A binder for this site had to reconcile several kinds of chemistry. The target, a DUF4258 domain-containing protein from a Candidatus Pacearchaeota archaeon, presented a polar helix carrying both charges, strands rich in aliphatic and aromatic side chains, and an acidic loop. The binder, a nanobody, had to cover the greasy surface while offering partners to the polar groups around it.

Target sequence: MKIILTQHVKEQMEERGISEDEIINTIKYPENTRKIDELYYAQKKTAQGTIEVVYEKQSYIKVITVYPL

Starting nanobody: QVQLQESGGGLVQAGGSLRLSCAASGRTFLIDAMGWFRQAPGKEREFVAAIDLRDGSTYDADSVKGRFAISRDNAKNTVYLQMNSLKPEDTAVYYCAASNIAYKLYKETRYHYWGQGTQVTVSS

Predicted starting complex, target first:
């Protein structure tokens, strides 16, 4: 299943110091995941702290936003 | 994490105007959107208006379209709800809300941070 990062998310990654690999790993190997409505909230510890990746799952995974906790 | 403080509520005659304010503090860099919801006695909380803080796009519920306008200050830490042509059915507690997610902002579940609410009463 393909993971799509929009230009907005790429800007957030740069601003927040979160790499594409960290996002992919959080989606594939989360330490915590919850679903509210159509959105998944996945969490994983990184070297810089815990991040949360919010995504929608369709025929592909659309990353909506990413932020540090 | 993020605190929201509403102000500007009160009693107003039908046909009148009122401006609500909501100031955000704390980890405000996480906020991508802010909005207003309202709850009348005995009813479920309903969406009123929202603003995407990334690009300034605004969204209004049909029931207030043309009468209410959401806006923000240049610092993006304060949003306003200008309420014109007020009707008795606008009587409610108005809640400011903020979201880390600027996506389908009419959904209440997008909003993680909520103010305490401010009462608006419209008399006939």
């Amino acid at each position: 299943m393909k993971i799509i990062l929009t230009q907005h998310v790429k800007e957030q990654m740069e601003e927040r110091g979160i790499s594409e690999d960290e996002i992919i790993n959080t989606i594939k190997y989360p330490e915590n995941t919850r679903k509210i409505d159509e959105l998944y909230y996945a969490q994983k510890k990184t070297a810089q702290g815990t991040i949360e990746v919010v995504y929608e799952k369709q025929s592909y995974i659309k990353v909506i936003t990413v932020y540090p906790l | 994490q993020v605190q929201l403080q509403e102000s500007g509520g009160g009693l107003v005659q039908a046909g009148g105007s009122l401006r609500l304010s909501c100031a955000a503090s704390g980890r405000t860099f996480l906020i991508d959107a802010m909005g207003w919801f309202r709850q009348a006695p005995g009813k479920e909380r309903e969406f009123v208006a929202a603003i995407d803080l990334r690009d300034g796009s605004t969204y209004d519920a049909d029931s207030v379209k043309g009468r209410f306008a959401i806006s923000r200050d240049n610092a993006k830490n304060t949003v306003y709800l200008q309420m014109n042509s007020l009707k008795p059915e606008d009587t409610a507690v108005y809640y400011c809300a903020a979201s880390n997610i600027a996506y389908k902002l009419y959904k209440e579940t997008r909003y993680h941070y909520w103010g305490q609410g401010t009462q608006v009463t419209v008399s006939s």

Residues are numbered sequentially along each chain, not by an antibody scheme. All structures and effects described here came from computation, and none was measured by experiment.

At the start, the binder's CDR1 and CDR2 loops met the helix at target H8, Q12 and R16, with binder L30 resting on target P68. CDR3 lay across the strands and reached the target's acidic D37 and E38. Each mutant was built on the current lead, initially this starting design, and compared with it.

## Mutant 1: D32N/Y103G

Applied to the current lead, D32N/Y103G was predicted to disfavor binding. Binder D32 had hydrogen-bonded to target Q12, while Y103 in CDR3 had lain against target L39, E56 and I64 and hydrogen-bonded to E56. The mutant could not be placed reliably on the target. Losing the ring was a plausible cause, though the lost charge at 32 may have contributed.

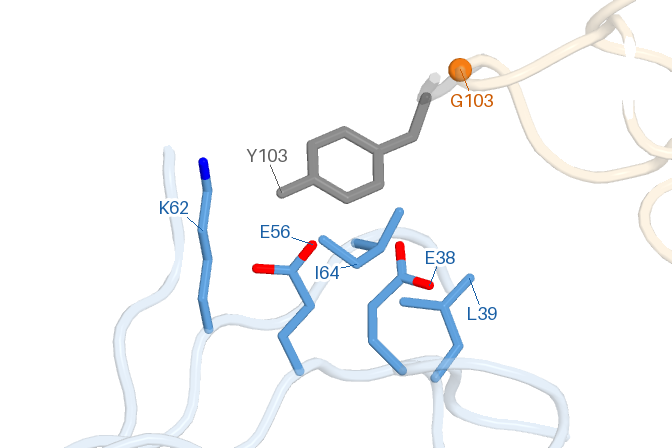
Y103G near target L39, E56 and I64, with the old side chain in gray, the new residue in orange and target residues in blue. Only one of the repeated predictions is pictured each time, with dashes for its possible hydrogen bonds; only those that persist from model to model count as bonds in the text.

## Mutant 2: D32S/R54A

Per the model, D32S/R54A probably left recognition of the target intact. Binder S32 only grazed target Q12 and R16, and A54 in CDR2 gave up the arginine's packing and hydrogen bond with target H8. The original pair apparently contributed little on balance, and the lead was retained.

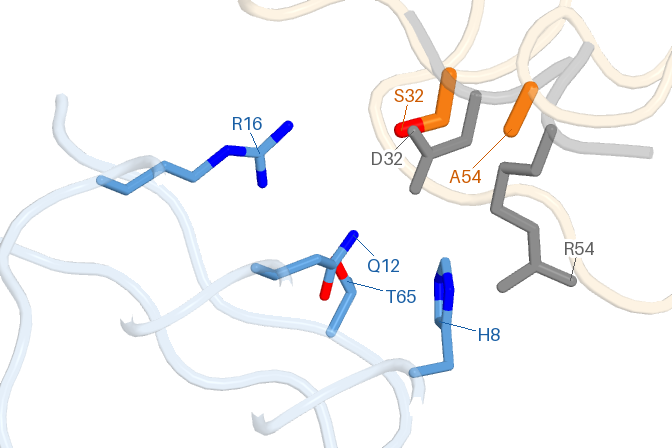
D32S/R54A beside target H8, Q12 and R16.

## Mutant 3: D32E/R54Y

In predicted binding, D32E/R54Y made the nanobody superior to the current lead. Binder E32 kept the hydrogen bond to target Q12, added one to H8 and formed a salt bridge with R16, presumably thanks to its extra methylene. Binder Y54 packed against target H8 and E11 and hydrogen-bonded to E11. The pair, whose contributions could not be separated, became part of the lead.

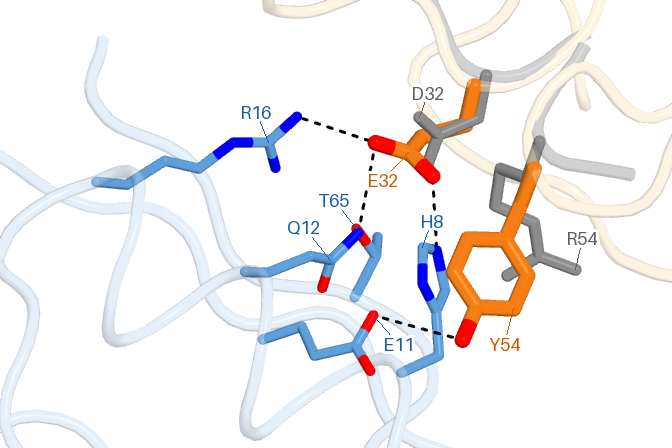
D32E/R54Y with target H8, E11, Q12 and R16.

## Mutant 4: I101Y/Y103R

With I101Y/Y103R, the complex was expected to form much less readily. Binder I101 had sat among target L39, Y41, V54 and T65, next to the patch covered by Y103. No dependable binding geometry emerged. A bulky ring at 101 may have crowded the strands, and arginine at 103 may have been a poor cover for hydrophobic surface.

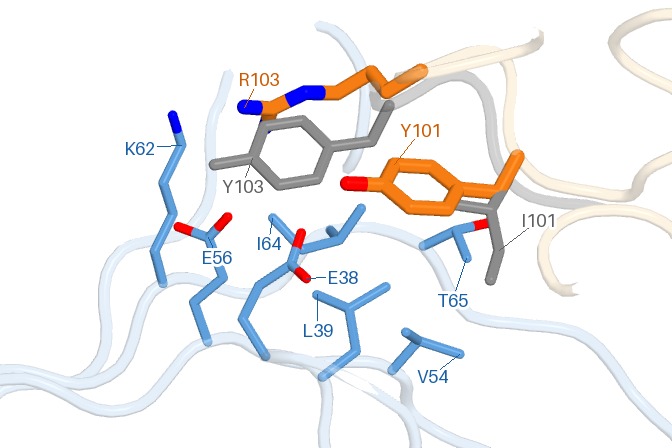
I101Y/Y103R over target L39, V54, E56, I64 and T65.

## Mutant 5: Y54F/R110K

With Y54F/R110K, the modelled hold on the target loosened sharply, and the binder's placement became uncertain. Phenylalanine lacked the hydroxyl that binder Y54 could offer target E11. In CDR3, R110 had formed salt bridges with target D37 and E38 and packed on L39. Lysine kept the charge but not the broad guanidinium group, so either conservative change could have mattered.

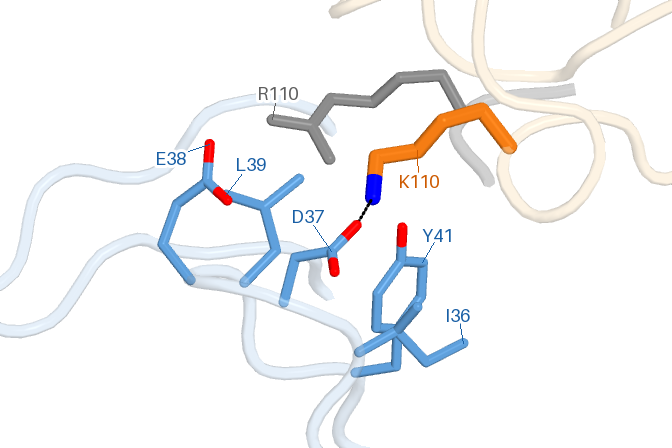
R110K near target D37, E38 and L39.

## Mutant 6: F29L/R110K

F29L/R110K in the binding loops was predicted to strongly disfavor binding. Binder F29 in CDR1 had touched target P68 and made a backbone hydrogen bond to R16. Again the model found no trustworthy arrangement. R110K was common to this mutant and the previous one, suggesting that charge alone was insufficient at the acidic loop, although it was never tested by itself.

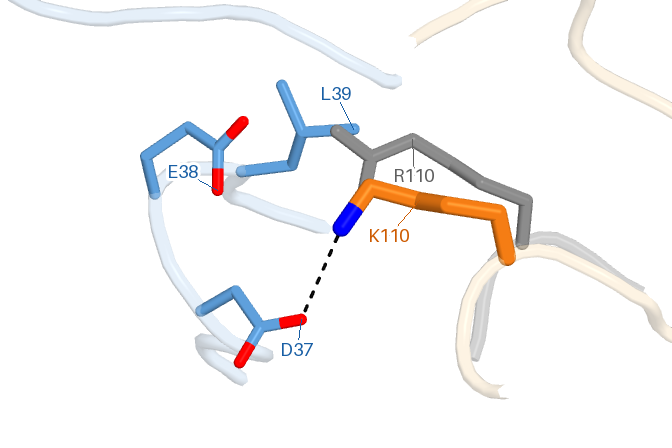
R110K beside the target's D37, E38 and L39.

## Mutant 7: N100L/I101V

Applied to the current lead, N100L/I101V favored binding in the calculations. Binder L100 preserved the asparagine's backbone hydrogen bond to target T65 and its packing on Y67. The smaller V101 stayed on target V54 and T65 but withdrew from L39 and Y41. No new contact explained the gain, though leucine may have been a better nonpolar partner for the Y67 ring. Both substitutions were carried forward.

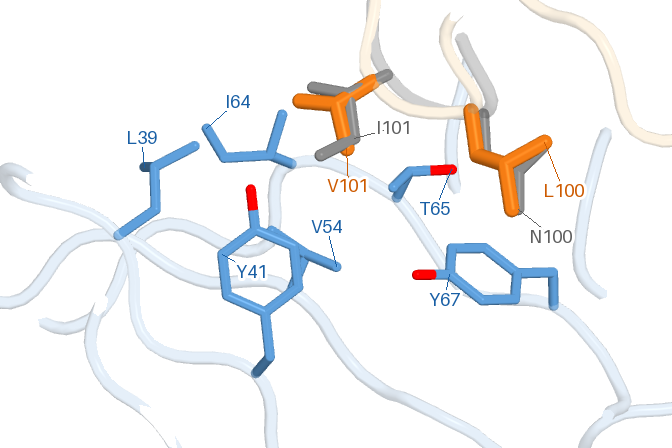
N100L/I101V against target V54, T65 and Y67.

## Mutant 8: V101N/R110Y

Per the model, V101N/R110Y probably impaired recognition severely. Binder N101 hydrogen-bonded to target Y41 but left V54. Binder Y110 packed on target D37 and L39 and bonded to the E38 backbone, in place of the arginine's salt bridges. Binder Y103 and K104 gained contacts with target E38, while T109 lost I36. The new contacts apparently could not repay the lost charge pairing and nonpolar packing.

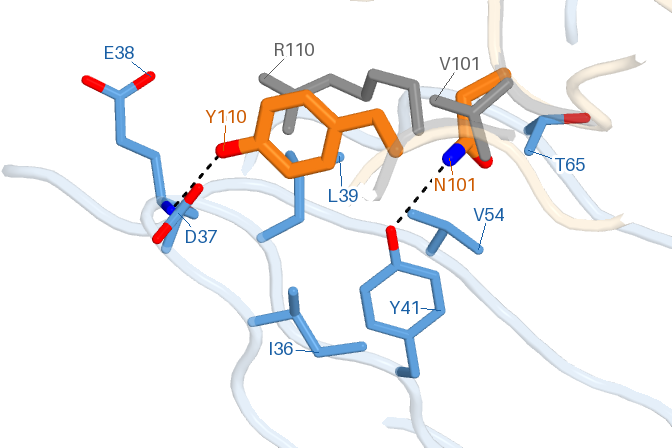
V101N/R110Y among target D37, E38, L39, Y41 and V54.

## Mutant 9: F29D/H112Q

In terms of predicted binding, F29D/H112Q put the nanobody ahead of the current lead. Binder D29 lost the backbone hydrogen bond to target R16 and only brushed it, while neighboring L30 gained packing on R16. Q112 in CDR3 dropped the histidine's faint contact with target Y41 and Y67. An acid near R16 may have helped electrostatically, but the contacts offered no clear explanation. This mutant became the lead.

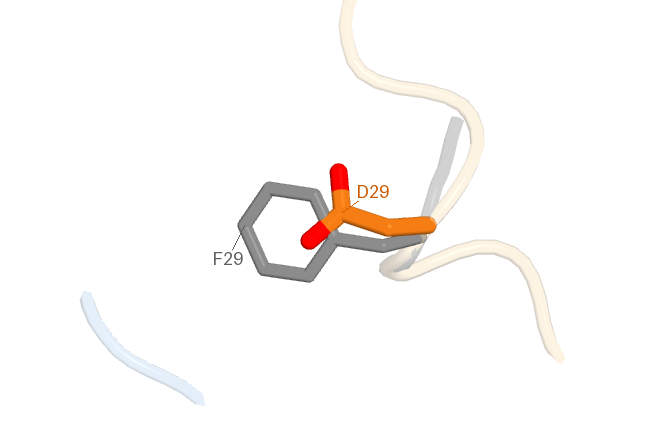
F29D, with no target residue close enough to be drawn.

## Mutant 10: L100R/Y103A

After L100R/Y103A, the complex was expected to form less readily. Binder R100 still lay on target Y67 but lost the backbone hydrogen bond to T65. A103 scarcely reached target I64 and abandoned L39 and E56. Binder T109 also left target I36, and a salt bridge the lead made from K107 to target E38 disappeared, suggesting that much of CDR3 had been disturbed.

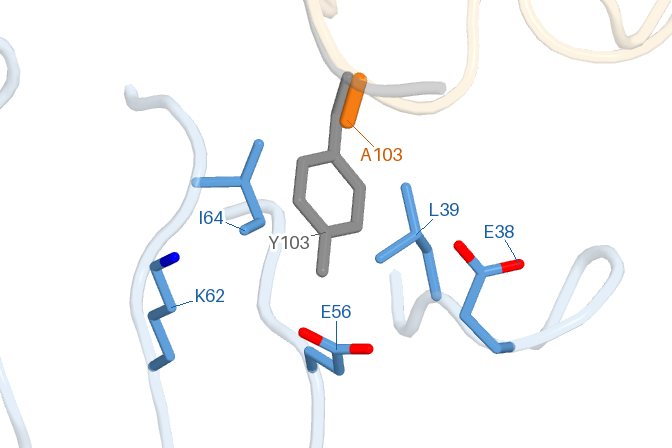
Y103A above target L39, E56 and I64.

## Mutant 11: E32T/Y103L

With E32T/Y103L, the computed hold on the target became far looser. Binder T32 merely skimmed target H8 and Q12, with no salt bridge to R16. L103 kept target I64 but neither L39 nor E56, so hydrophobicity alone did not reproduce the tyrosine's contacts. Binder Y54 also lost packing on target E11, and K107 its pairing with E38.

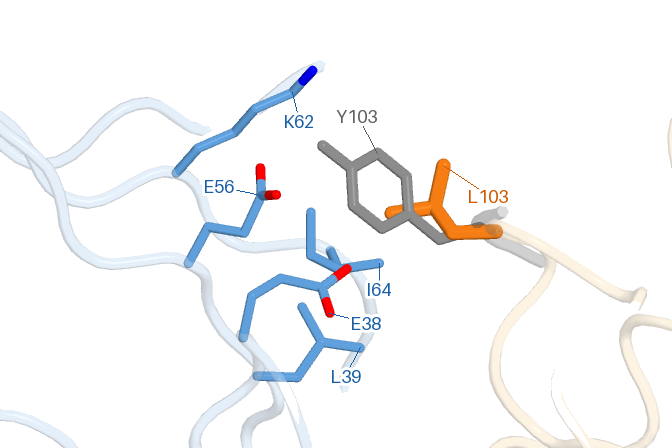
Y103L next to target L39, E56 and I64.

## Mutant 12: E32N/R110N

E32N/R110N was computed to weigh heavily against binding. Binder N32 had only glancing contact with target H8, Q12 and T65, and N110 with L39. Binder Y103 picked up target E38, but L30 lost R16 and T109 lost I36. Short neutral amides apparently could not replace salt bridges at both ends of the site.

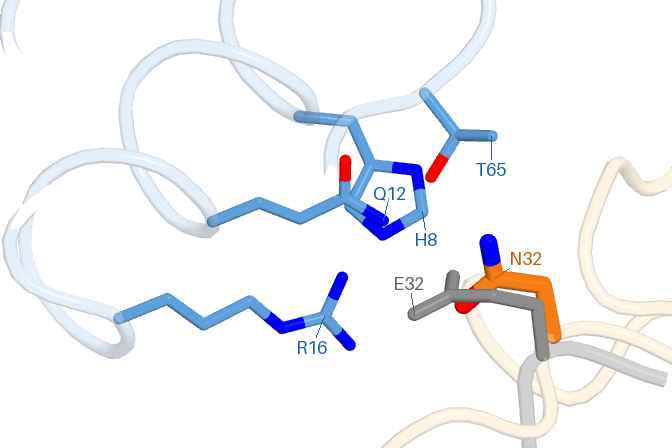
E32N facing target H8, Q12, R16 and T65.

## Mutant 13: R27S/E32Y

Applied to the current lead, R27S/E32Y was predicted to disfavor binding greatly, and no reliable complex was obtained. Binder R27 in CDR1 had been only marginally in touch with target P68, whereas E32 had bonded to H8, Q12 and R16. A large neutral ring in that polar niche was therefore the likelier, though unproven, cause.

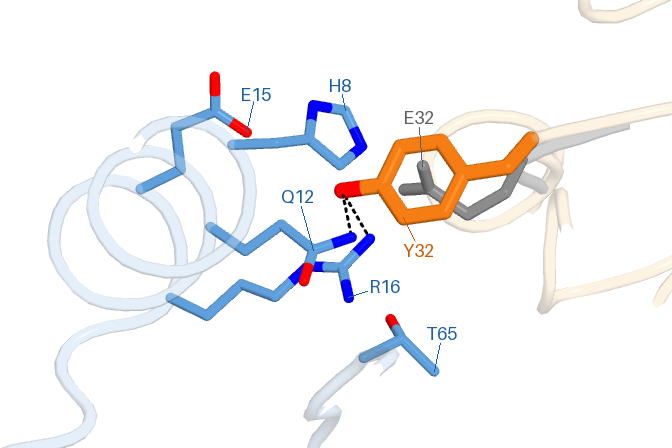
E32Y near target H8, Q12 and R16.

## Mutant 14: Y54R/K104R

Per the model, Y54R/K104R probably preserved recognition about as it was. Binder R54 packed on and hydrogen-bonded to target H8 but gave up E11, while R104 kept the lysine's salt bridge to target E38 and added one to E56. Binder E32 gained target T65 and T109 packed on D37, whereas L30 lost R16 and K107 lost E38. Gains and losses may have cancelled, and the lead stood.

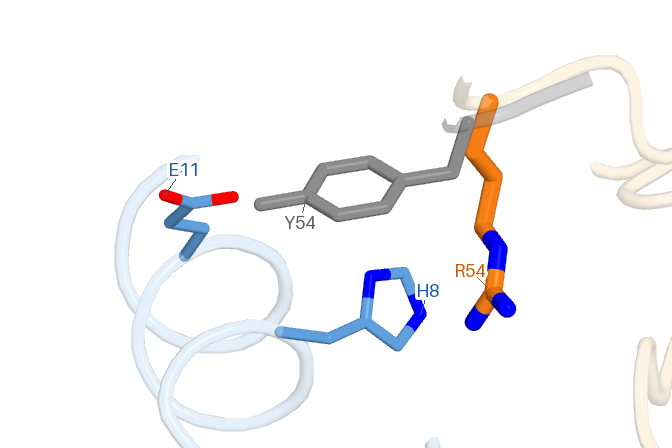
Y54R alongside target H8 and E11.

## Mutant 15: E32L/K107N

In expected binding, E32L/K107N left the nanobody far inferior to the current lead. Binder L32 could not hydrogen-bond through its side chain and only grazed target H8, Q12, R16 and T65. N107 traded a salt bridge with target E38 for a hydrogen bond to D37, and binder L30 slipped off R16. Removing complementary charges again seemed costly.

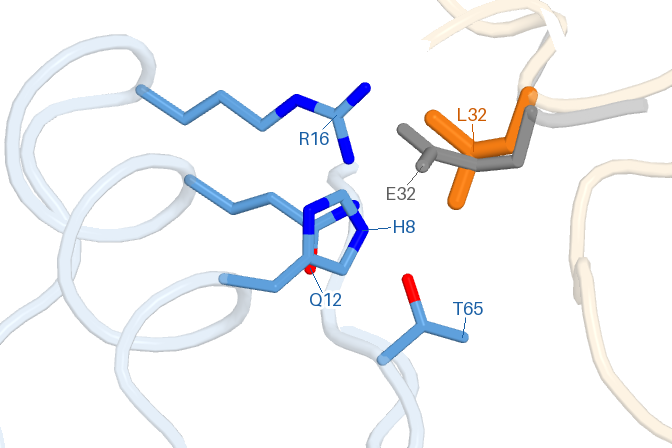
E32L amid target H8, Q12, R16 and T65.

## Mutant 16: Y54G/L100Y

Given Y54G/L100Y, the complex was predicted to form less readily. Binder G54 lost contact with target H8 and E11. Y100 still met target Y67, but the backbone hydrogen bond to T65 vanished, as it had with arginine, hinting that larger side chains displaced the loop. Binder V101 also left target T65, and L30 left R16.

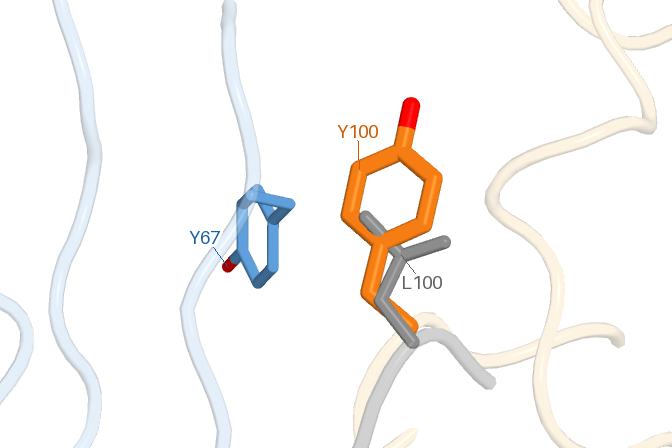
L100Y beside target Y67.

## Mutant 17: L30M/T109R

With L30M/T109R, the predicted hold on the target loosened greatly. Binder M30 packed on target R16 and P68 as leucine had. R109 stayed on target I36 and replaced the threonine's hydrogen bond to D37 with a salt bridge. These contacts did not account for the outcome, a reminder that an added charge pair need not improve a design.

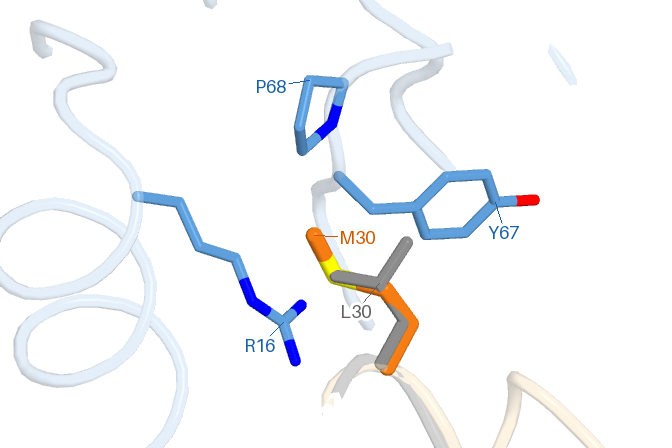
L30M with target R16, Y67 and P68.

## Mutant 18: D29N/E32K

D29N/E32K in CDR1 was predicted to strongly disfavor binding. Binder N29 brushed target R16 much as aspartate had. K32 lost the glutamate's hydrogen bonds and salt bridge and placed a positive charge near target R16, while binder Y54 lost packing on E11. Repulsion between like charges was the most natural inference.

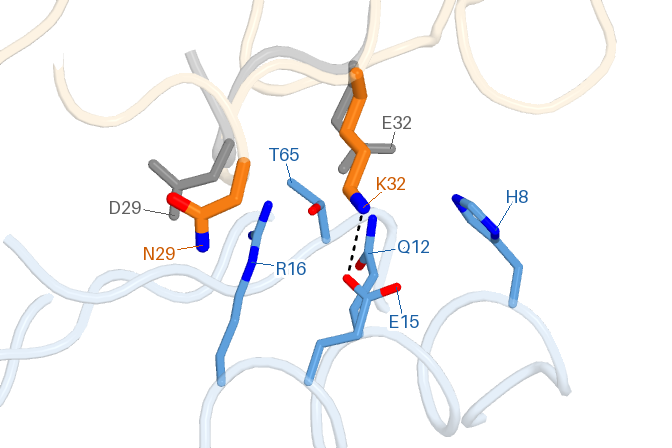
D29N/E32K near target H8, Q12 and R16.

## The final design

The best design overall was mutant 9, which carried F29D/D32E/R54Y/N100L/I101V/H112Q. It was predicted to bind far better than the starting nanobody, and its interface was modelled with confidence.

Final sequence: QVQLQESGGGLVQAGGSLRLSCAASGRTDLIEAMGWFRQAPGKEREFVAAIDLYDGSTYDADSVKGRFAISRDNAKNTVYLQMNSLKPEDTAVYYCAASLVAYKLYKETRYQYWGQGTQVTVSS

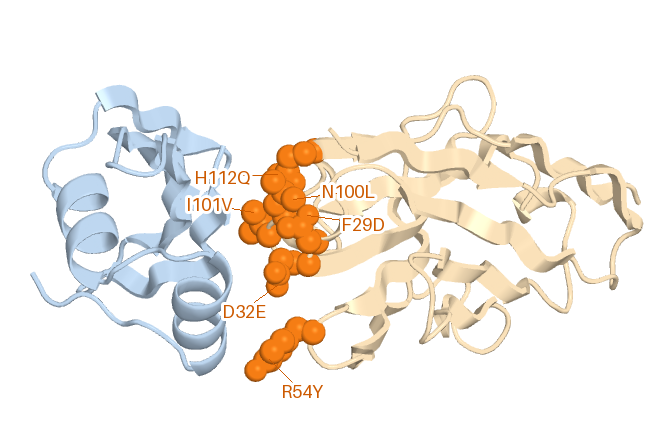
The whole final complex, with the target in pale blue, the binder in pale orange and side chains that differ from the start as orange spheres.

## What this target wants

Because substitutions came in pairs, the preferences at individual positions remain inferences. At the helix, the predictions favored glutamate at binder position 32, long enough to engage target H8, Q12 and R16 together. Every mutant that replaced this glutamate fared far worse, whether with a neutral polar, hydrophobic or basic residue. Binder Y54 complemented target H8 and E11, although arginine was tolerated alongside K104R, and L30 covered target R16 and P68.

On the strands, the predictions favored modest aliphatic residues, with binder L100 against target Y67 and V101 against V54 and T65, and the backbone at 100 bonded to T65. They also favored tyrosine at 103, which combined packing on target L39 and I64 with a hydrogen bond to E56. Mutants with bulkier residues at 100 or 101, a polar one at 101, or any replacement tried at 103 all fell behind.

At the acidic loop, the predictions favored binder R110 spanning target D37 and E38, supported by basic residues at 104 and 107 and by T109 against target I36 and D37. They argued against replacing R110, even with lysine, against putting a positive charge at 32 beside target R16, and against assuming that more contacts alone make a better binder.